The target is a pectinesterase inhibitor domain-containing protein from Euphorbiaceae.

Target sequence: MASLKIFNSVLVFLAIMGTCGSTRLQFPGDNNSEDFISTSCSHTLYYQVCASTLRSDPRSKTADLQGLARIALNISKSYGVATVAHIGDLKSEATGNESLSSCLDECREEYSEAVENLEDVVEALNARSLENVKTLVSSAMTYSDTCEESFEEIQLASPLVDRNLYFSKLCSNFLAISSLLS

Starting minibinder sequence: QQKTLEEKERELEKMLALAAQLMEKRARRAAARSGGNREQQRRDRERVARQFRRIVRRQILLVFLD

Modelled complex:
């Protein structure tokens, strides 16, 4: 009961602050861009990440909303794959440090499962099964949290904090864009 | 275009069912990897339960924001 009331208040506040915050922080040149990417990204919590990552793919210039969602999904999945590779590099540097190596193994497994979930999102998005999209991406996002927990449990500094946060932002932006399809 | 509370509840129910299936799959994979180590299996079950609660929390936020 009380937590649901708190949810409603927080959700309304975040929606207002997210929209206002994104537009307030833009410079005049950015504010004059009324293109589809800017409009779509205004619905995300992480506007700058959304706009910069979508604009990095030239197909975004001519994409409809489903096309933007597909590009955002691919960006998230590609970053997950790159993170698996990055963990491999960190593991090769962790020789002799069993605690760090064990946490990195856990994180590699977490991100491998996250990527698998995001691969399933492709089919869910094609089928316009937005409930499945939301569930699969929500699951994918929690694997980065679980990765950080493995370091916290043994009080070891995590070399993946920034990557885990960035991955979560990419997934959050995809969810926001895909929600516009409904 | 605002969904009714009833529509949101039905959406959440479907999402929870799929989330439960995903976590069962994860639990089975973890059990297979533990090689019968009971302490590792207990830690894995606790980790999966925490992850499931996080998924549920995110789903509630998504449904009520949408």

All structures and changes in binding described here are predictions, not measurements.

## Position 55

What happens if the binder's isoleucine 55, in its second helix, changes to glutamate? The mutation is predicted to be damaging. Ile55 rests against the target's Ser139 and Thr142, whereas Glu55 hydrogen bonds to both and to Ser138. Those bonds probably fail to repay the cost of burying a charge, and the binder's Gln51 and Gln59 lose hydrogen bonds of their own. The starting design stays.

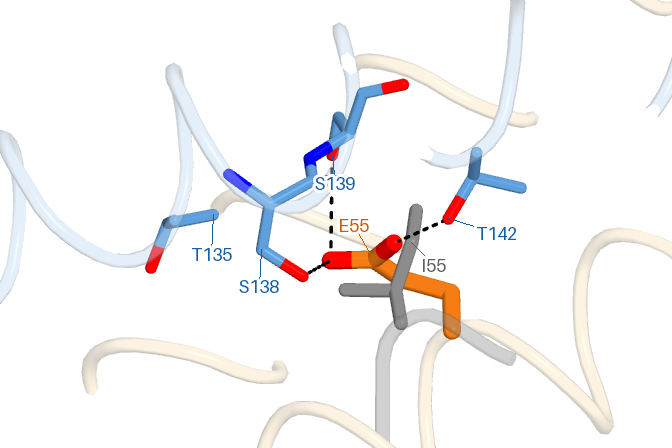
Isoleucine 55 to glutamate near Ser138, Ser139 and Thr142, with the old side chain gray, the new one orange and target residues blue. In every panel, a dashed line is a polar contact in that particular model; the text counts only contacts that most of the models share.

## Position 26

How does changing arginine 26 to histidine, in the first helix, affect the design? It is predicted to be strongly advantageous, and this mutant becomes the best design so far. Arg26 forms salt bridges with the target's Glu106, Glu110 and Glu113. His26 gives these up, hydrogen bonds to Glu113 and stays against Tyr143. The compact ring may let its neighbors settle in, since the binder's Met23 now reaches Tyr143 and its Gln51 bonds to Glu110 and Thr146.

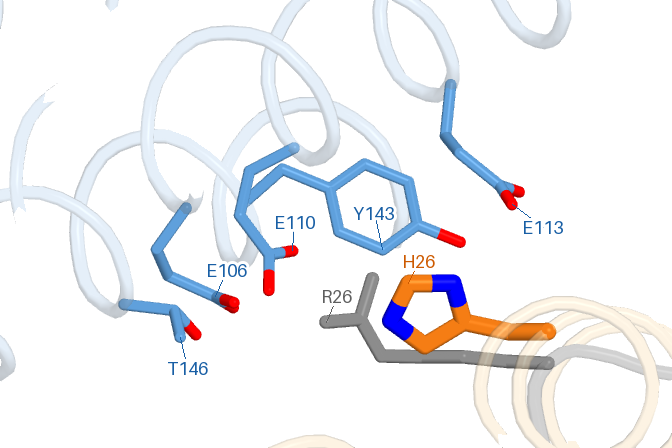
Arginine 26 to histidine beside the target's Glu106, Glu110, Glu113 and Tyr143.

## Position 22

Can the first helix accept a change from leucine 22 to alanine? The result is predicted to be severely damaging, so leucine stays. Leu22 makes a hydrophobic contact with the target's Leu136, while Ala22 only grazes Ser139. Shortening the side chain probably leaves a gap where two nonpolar surfaces met.

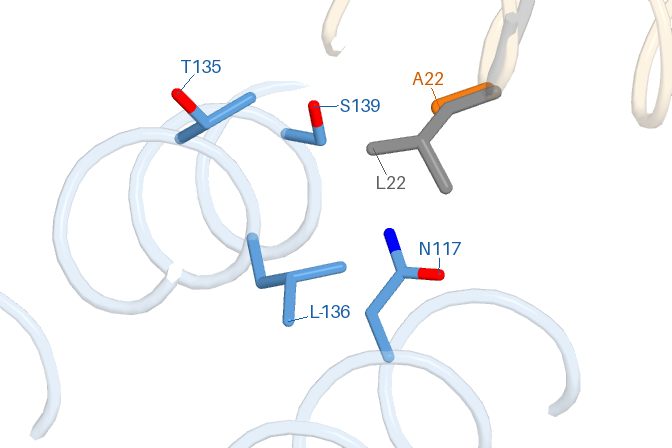
Leucine 22 to alanine near the target's Leu136 and Ser139.

## Positions 33 and 58

What about arginine 33 to serine in the first helix, together with arginine 58 to lysine in the second? This pair is predicted to be very damaging and is dropped. Ser33 loses the salt bridge to the target's Glu109. Lys58 gains one with Asp145, but trades contact with Met141 for Thr142. Either lost arginine contact could matter, and this mutant cannot separate them.

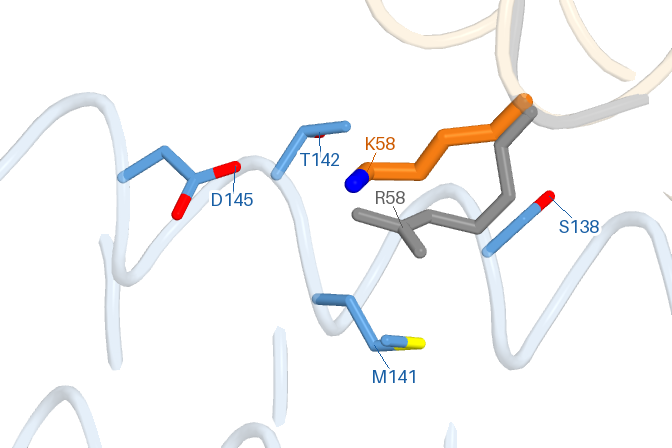
Arginine 58 to lysine near the target's Ser138, Met141, Thr142 and Asp145, with the old binder laid onto the new pose.

## Positions 22 and 62

How does the binder fare with leucine 22 to phenylalanine and leucine 62 to tyrosine? The combination is predicted to be highly damaging, and both leucines stay. They lie against the target's Leu136 and Lys134, respectively, but the mutant cannot be placed reliably on the target. Crowding by either ring is plausible, though there are no dependable new contacts to confirm it.

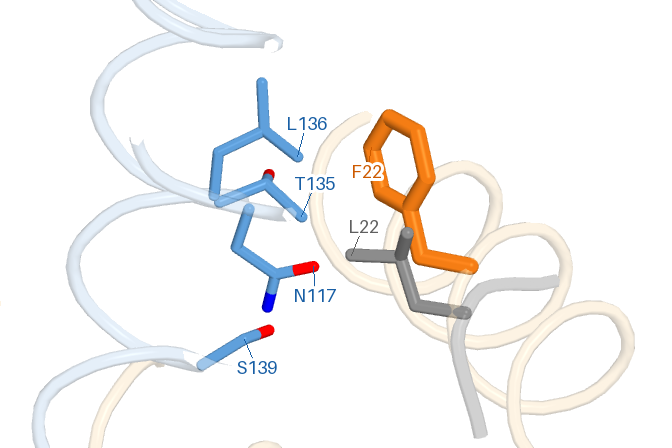
Leucine 22 to phenylalanine near the target's Asn117, Leu136 and Ser139.

## Positions 18 and 29

What follows from leucine 18 to phenylalanine and arginine 29 to tyrosine, both in the first helix? Together they are predicted to be damaging, and the mutant is set aside. Phe18 keeps leucine's contacts with the target's Asn132 and Thr135 and adds Leu136. Tyr29 still leans on Glu113 but loses arginine's salt bridges to Glu113 and Glu116. The missing charge is the likelier cause, although neither mutation is tested alone here.

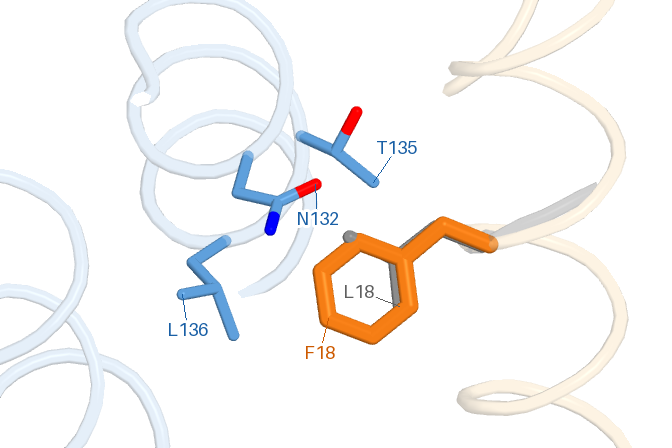
Leucine 18 to phenylalanine beside the target's Asn132, Thr135 and Leu136.

## Positions 18 and 59

And if leucine 18 to phenylalanine comes with glutamine 59 to valine? This pairing is predicted to be advantageous, giving a new best design so far. Phe18 again extends to the target's Leu136. In the second helix, Val59 gives up glutamine's hydrogen bond to Thr135 and only brushes Thr135 and Ser138. Both mutations make this area more hydrophobic, which may help, but their separate contributions are unclear from this mutant.

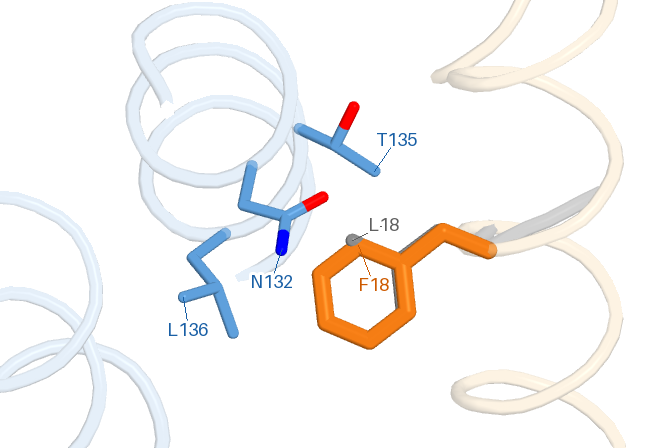
Leucine 18 to phenylalanine with the target's Asn132, Thr135 and Leu136.

## Position 1

Does changing glutamine 1 to glutamate matter? The mutation is predicted to be tolerated, with no gain to carry forward. Neither residue makes lasting contact with the target from the binder's terminal loop, so the added charge probably stays in solvent.

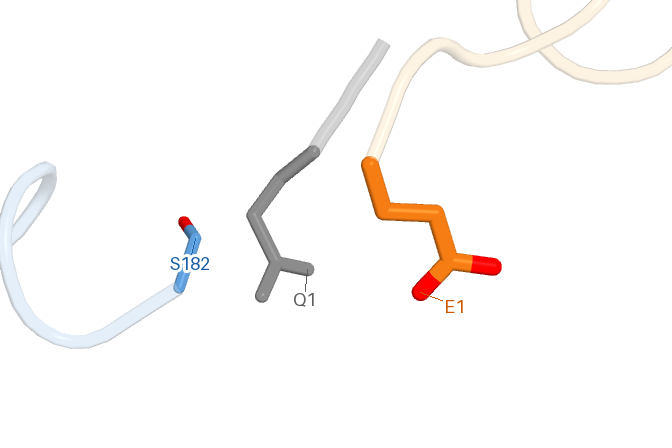
Glutamine 1 to glutamate, shown with the target's Ser182.

## Positions 22 and 62

What comes of leucine 22 to tyrosine with leucine 62 to isoleucine? Both are discarded, as the mutant is predicted to be severely damaging. Tyr22 still meets the target's Leu136 and adds hydrogen bonds to Asn117 and Asp120, while Ile62 keeps Leu175 but loses Lys134. The binder's Met23 and His26 leave Tyr143, and its Lys25 loses the salt bridge to Glu116. The larger ring may displace the first helix, though Ile62 could share the blame.

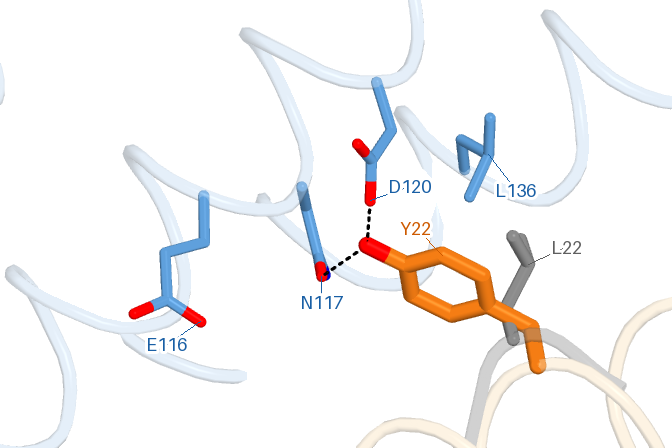
Leucine 22 to tyrosine near the target's Asn117, Asp120 and Leu136, with the old binder laid onto the new pose.

## Position 1

What if glutamine 1 changes to leucine? This mutation is predicted to be damaging, so glutamine remains. Neither side chain holds on to the target. Elsewhere, the binder's Met23 loses contact with Tyr143 and its His26 loses the hydrogen bond to Glu113, but no contact at position 1 explains these shifts or the outcome.

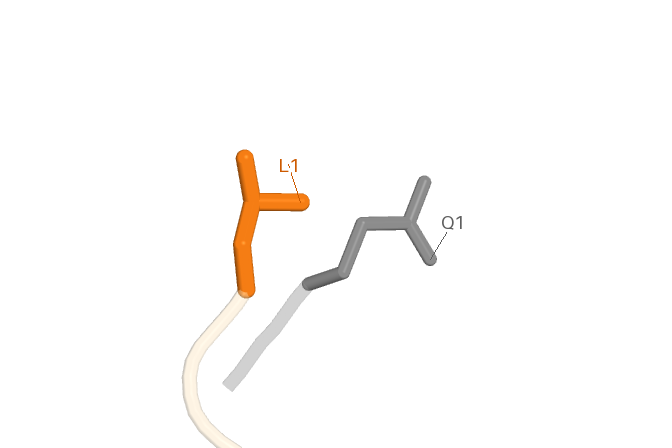
Glutamine 1 to leucine, with the old binder laid onto the new pose and no target residue close enough to draw.

## Position 54

How does the second helix respond to arginine 54 to glutamine? The change is predicted to be advantageous and joins the best design so far. Arg54 forms salt bridges with the target's Asp145 and Glu149, while Gln54 hydrogen bonds to Glu149 and sits against Thr142. The binder's Gln51 and Arg58 also gain contacts with Thr142. A shorter, neutral residue may fit better between the binder's Arg50 and Arg58, easing repulsion among them.

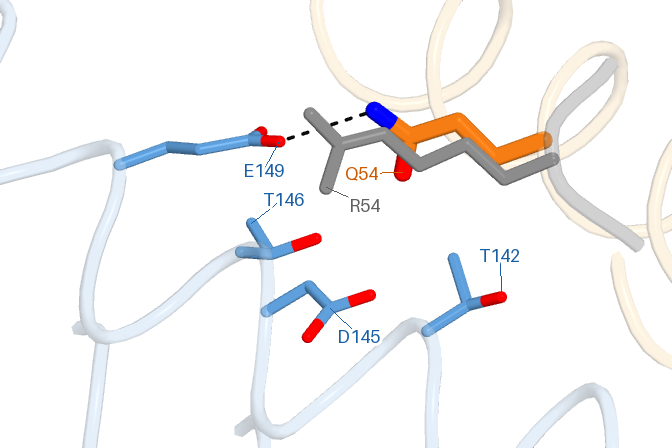
Arginine 54 to glutamine near the target's Thr142, Asp145 and Glu149.

## Position 18

What does returning phenylalanine 18 to leucine do? The reversal is predicted to be tolerated, and Phe18 is retained. Leu18 keeps the target's Asn132 and Thr135 and loses only Leu136. That extra contact seems to matter little, suggesting that Val59 supplied most of the earlier pair's benefit.

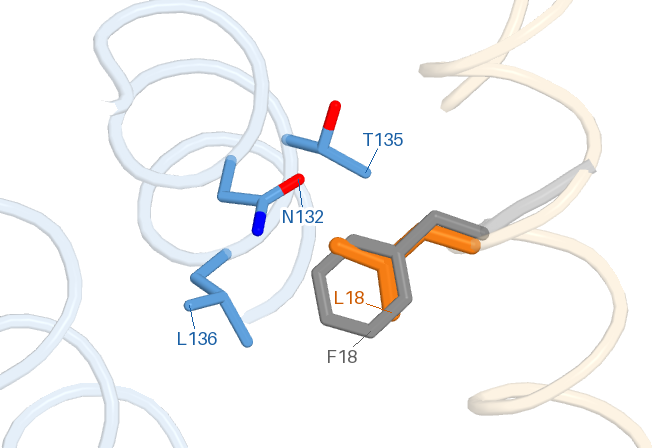
Phenylalanine 18 to leucine beside the target's Asn132, Thr135 and Leu136.

## Position 19

What is the effect of alanine 19 to histidine in the first helix? It is predicted to be strongly damaging, and alanine stays. Ala19 lightly touches the target's Thr135, and with histidine no trustworthy bound arrangement emerges. The helix may pass too close to the target here to admit a ring.

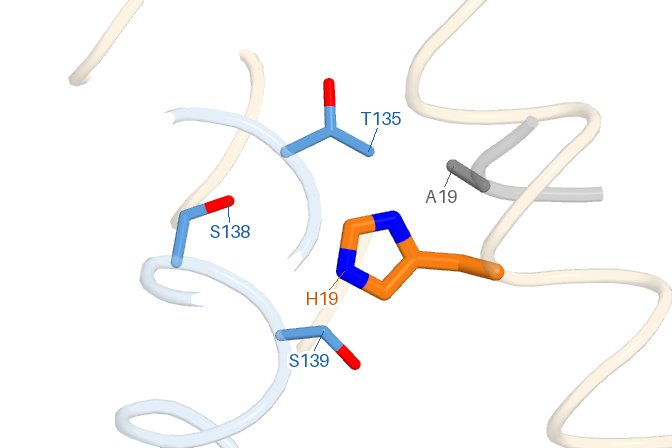
Alanine 19 to histidine near the target's Thr135, Ser138 and Ser139.

## Positions 11 and 59

How do glutamate 11 to lysine and valine 59 to isoleucine work together? They are predicted to be tolerated, leaving the best design so far unchanged. In the first helix, Glu11 forms a salt bridge with the target's Lys134 but sits near the like-charged Glu131. Lys11 loses both the attraction and the repulsion, which may cancel, and still touches Glu131. Ile59 meets Thr135 more fully than valine does, with no evident benefit.

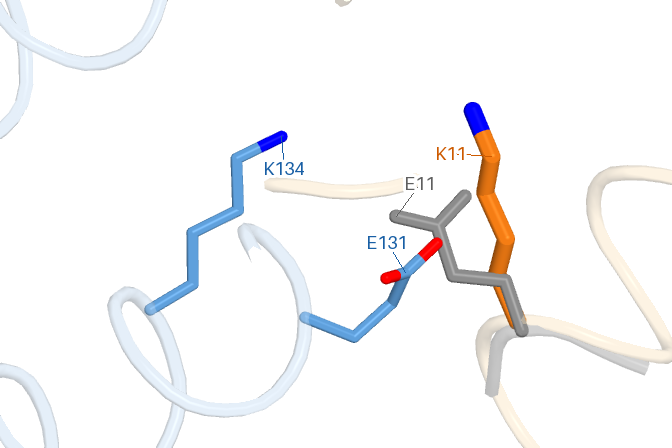
Glutamate 11 to lysine beside the target's Glu131 and Lys134.

## Position 11

And glutamate 11 to lysine alone? This too is predicted to be tolerated, and it is not adopted. Lys11 again rests on the target's Glu131, without the salt bridge to Lys134. This mixed-charge patch appears to accept either charge, and the matching outcomes imply that Ile59 is roughly neutral too.

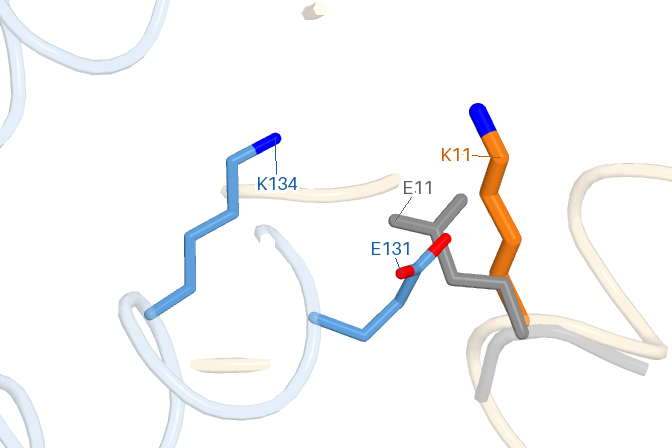
Glutamate 11 to lysine as a single mutation, with the target's Glu131 and Lys134.

## Positions 18 and 55

Where do phenylalanine 18 to tyrosine and isoleucine 55 to asparagine lead? The double mutant is predicted to be damaging and goes no further. Tyr18 touches the same target residues as phenylalanine. Asn55 hydrogen bonds to Ser138 and Ser139 but loses Thr142. As with Glu55, polar bonds seem a poor substitute for isoleucine's nonpolar fit, although the tyrosine's hydroxyl may also contribute.

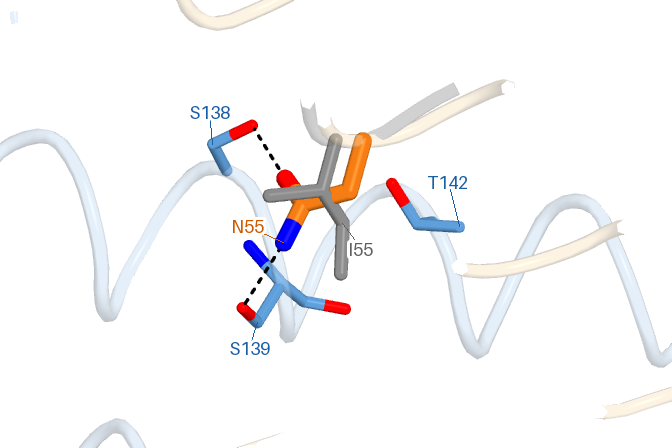
Isoleucine 55 to asparagine near the target's Ser138, Ser139 and Thr142.

## Position 47

What happens on changing arginine 47 to tyrosine in the second helix? The swap is predicted to be tolerated, and arginine is kept. Arg47 forms salt bridges with the target's Glu106 and Glu110. Tyr47 instead hydrogen bonds to Glu110 and lies against Tyr143 and Thr146, so the ring's contacts may offset the lost charge.

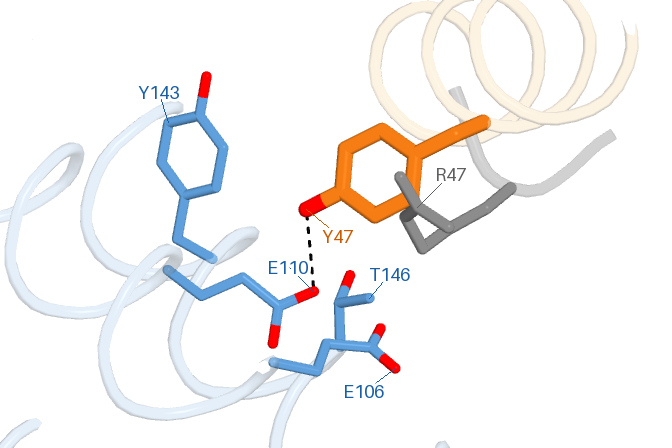
Arginine 47 to tyrosine among the target's Glu106, Glu110, Tyr143 and Thr146.

## Position 19

How does alanine 19 to phenylalanine turn out? It is predicted to be very damaging, so Ala19 remains. Phe19 presses against the target's Thr135, which alanine only skims. Since polar and nonpolar rings both fare badly here, size is the likely problem.

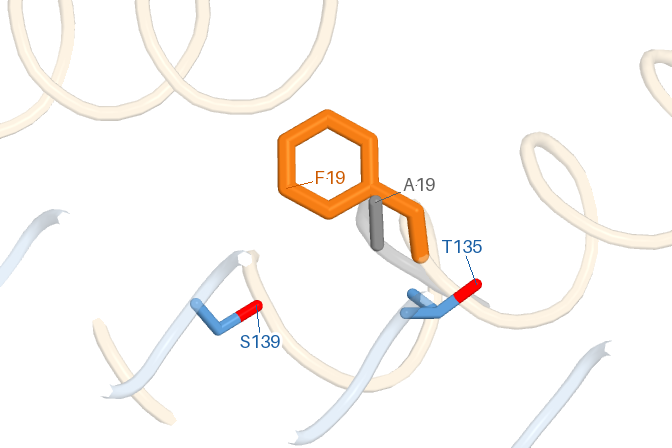
Alanine 19 to phenylalanine near the target's Thr135 and Ser139.

## The resulting design

The best design overall carries leucine 18 to phenylalanine, arginine 26 to histidine, arginine 54 to glutamine and glutamine 59 to valine. Together these are predicted to be strongly advantageous over the start, and the modelled interface is confident.

Final sequence: QQKTLEEKERELEKMLAFAAQLMEKHARRAAARSGGNREQQRRDRERVARQFRQIVRRVILLVFLD

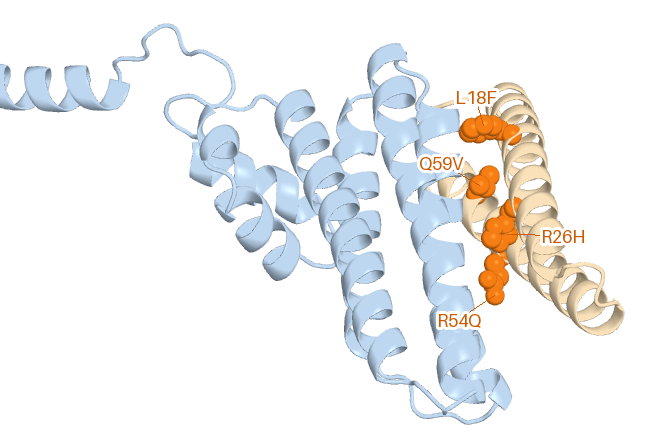
The final complex, with the target pale blue, the binder pale orange and side chains that differ from the start as orange spheres.

The predictions favor a snug nonpolar center: the binder's Leu22 against the target's Leu136, Ile55 against Ser139 and Thr142, and a small Ala19 beside Thr135. Nearby, they accept leucine or phenylalanine at binder position 18 and valine or isoleucine at 59. They disfavor rings at 19, alanine at 22 and polar residues at 55. Rings at 22 also fare badly, though only tested alongside changes to Leu62.

Along the target's acidic stretch, the predictions favor histidine at binder position 26 and glutamine at 54, compact hydrogen bonders that outperform arginine despite giving up salt bridges. Arg29, Arg33 and Arg58 seem worth keeping, on the evidence of paired mutations, while positions 11 and 47 allow some freedom. Throughout, the predictions favor side chains that fit the available space, and extra hydrogen bonds or salt bridges do not by themselves make a better design.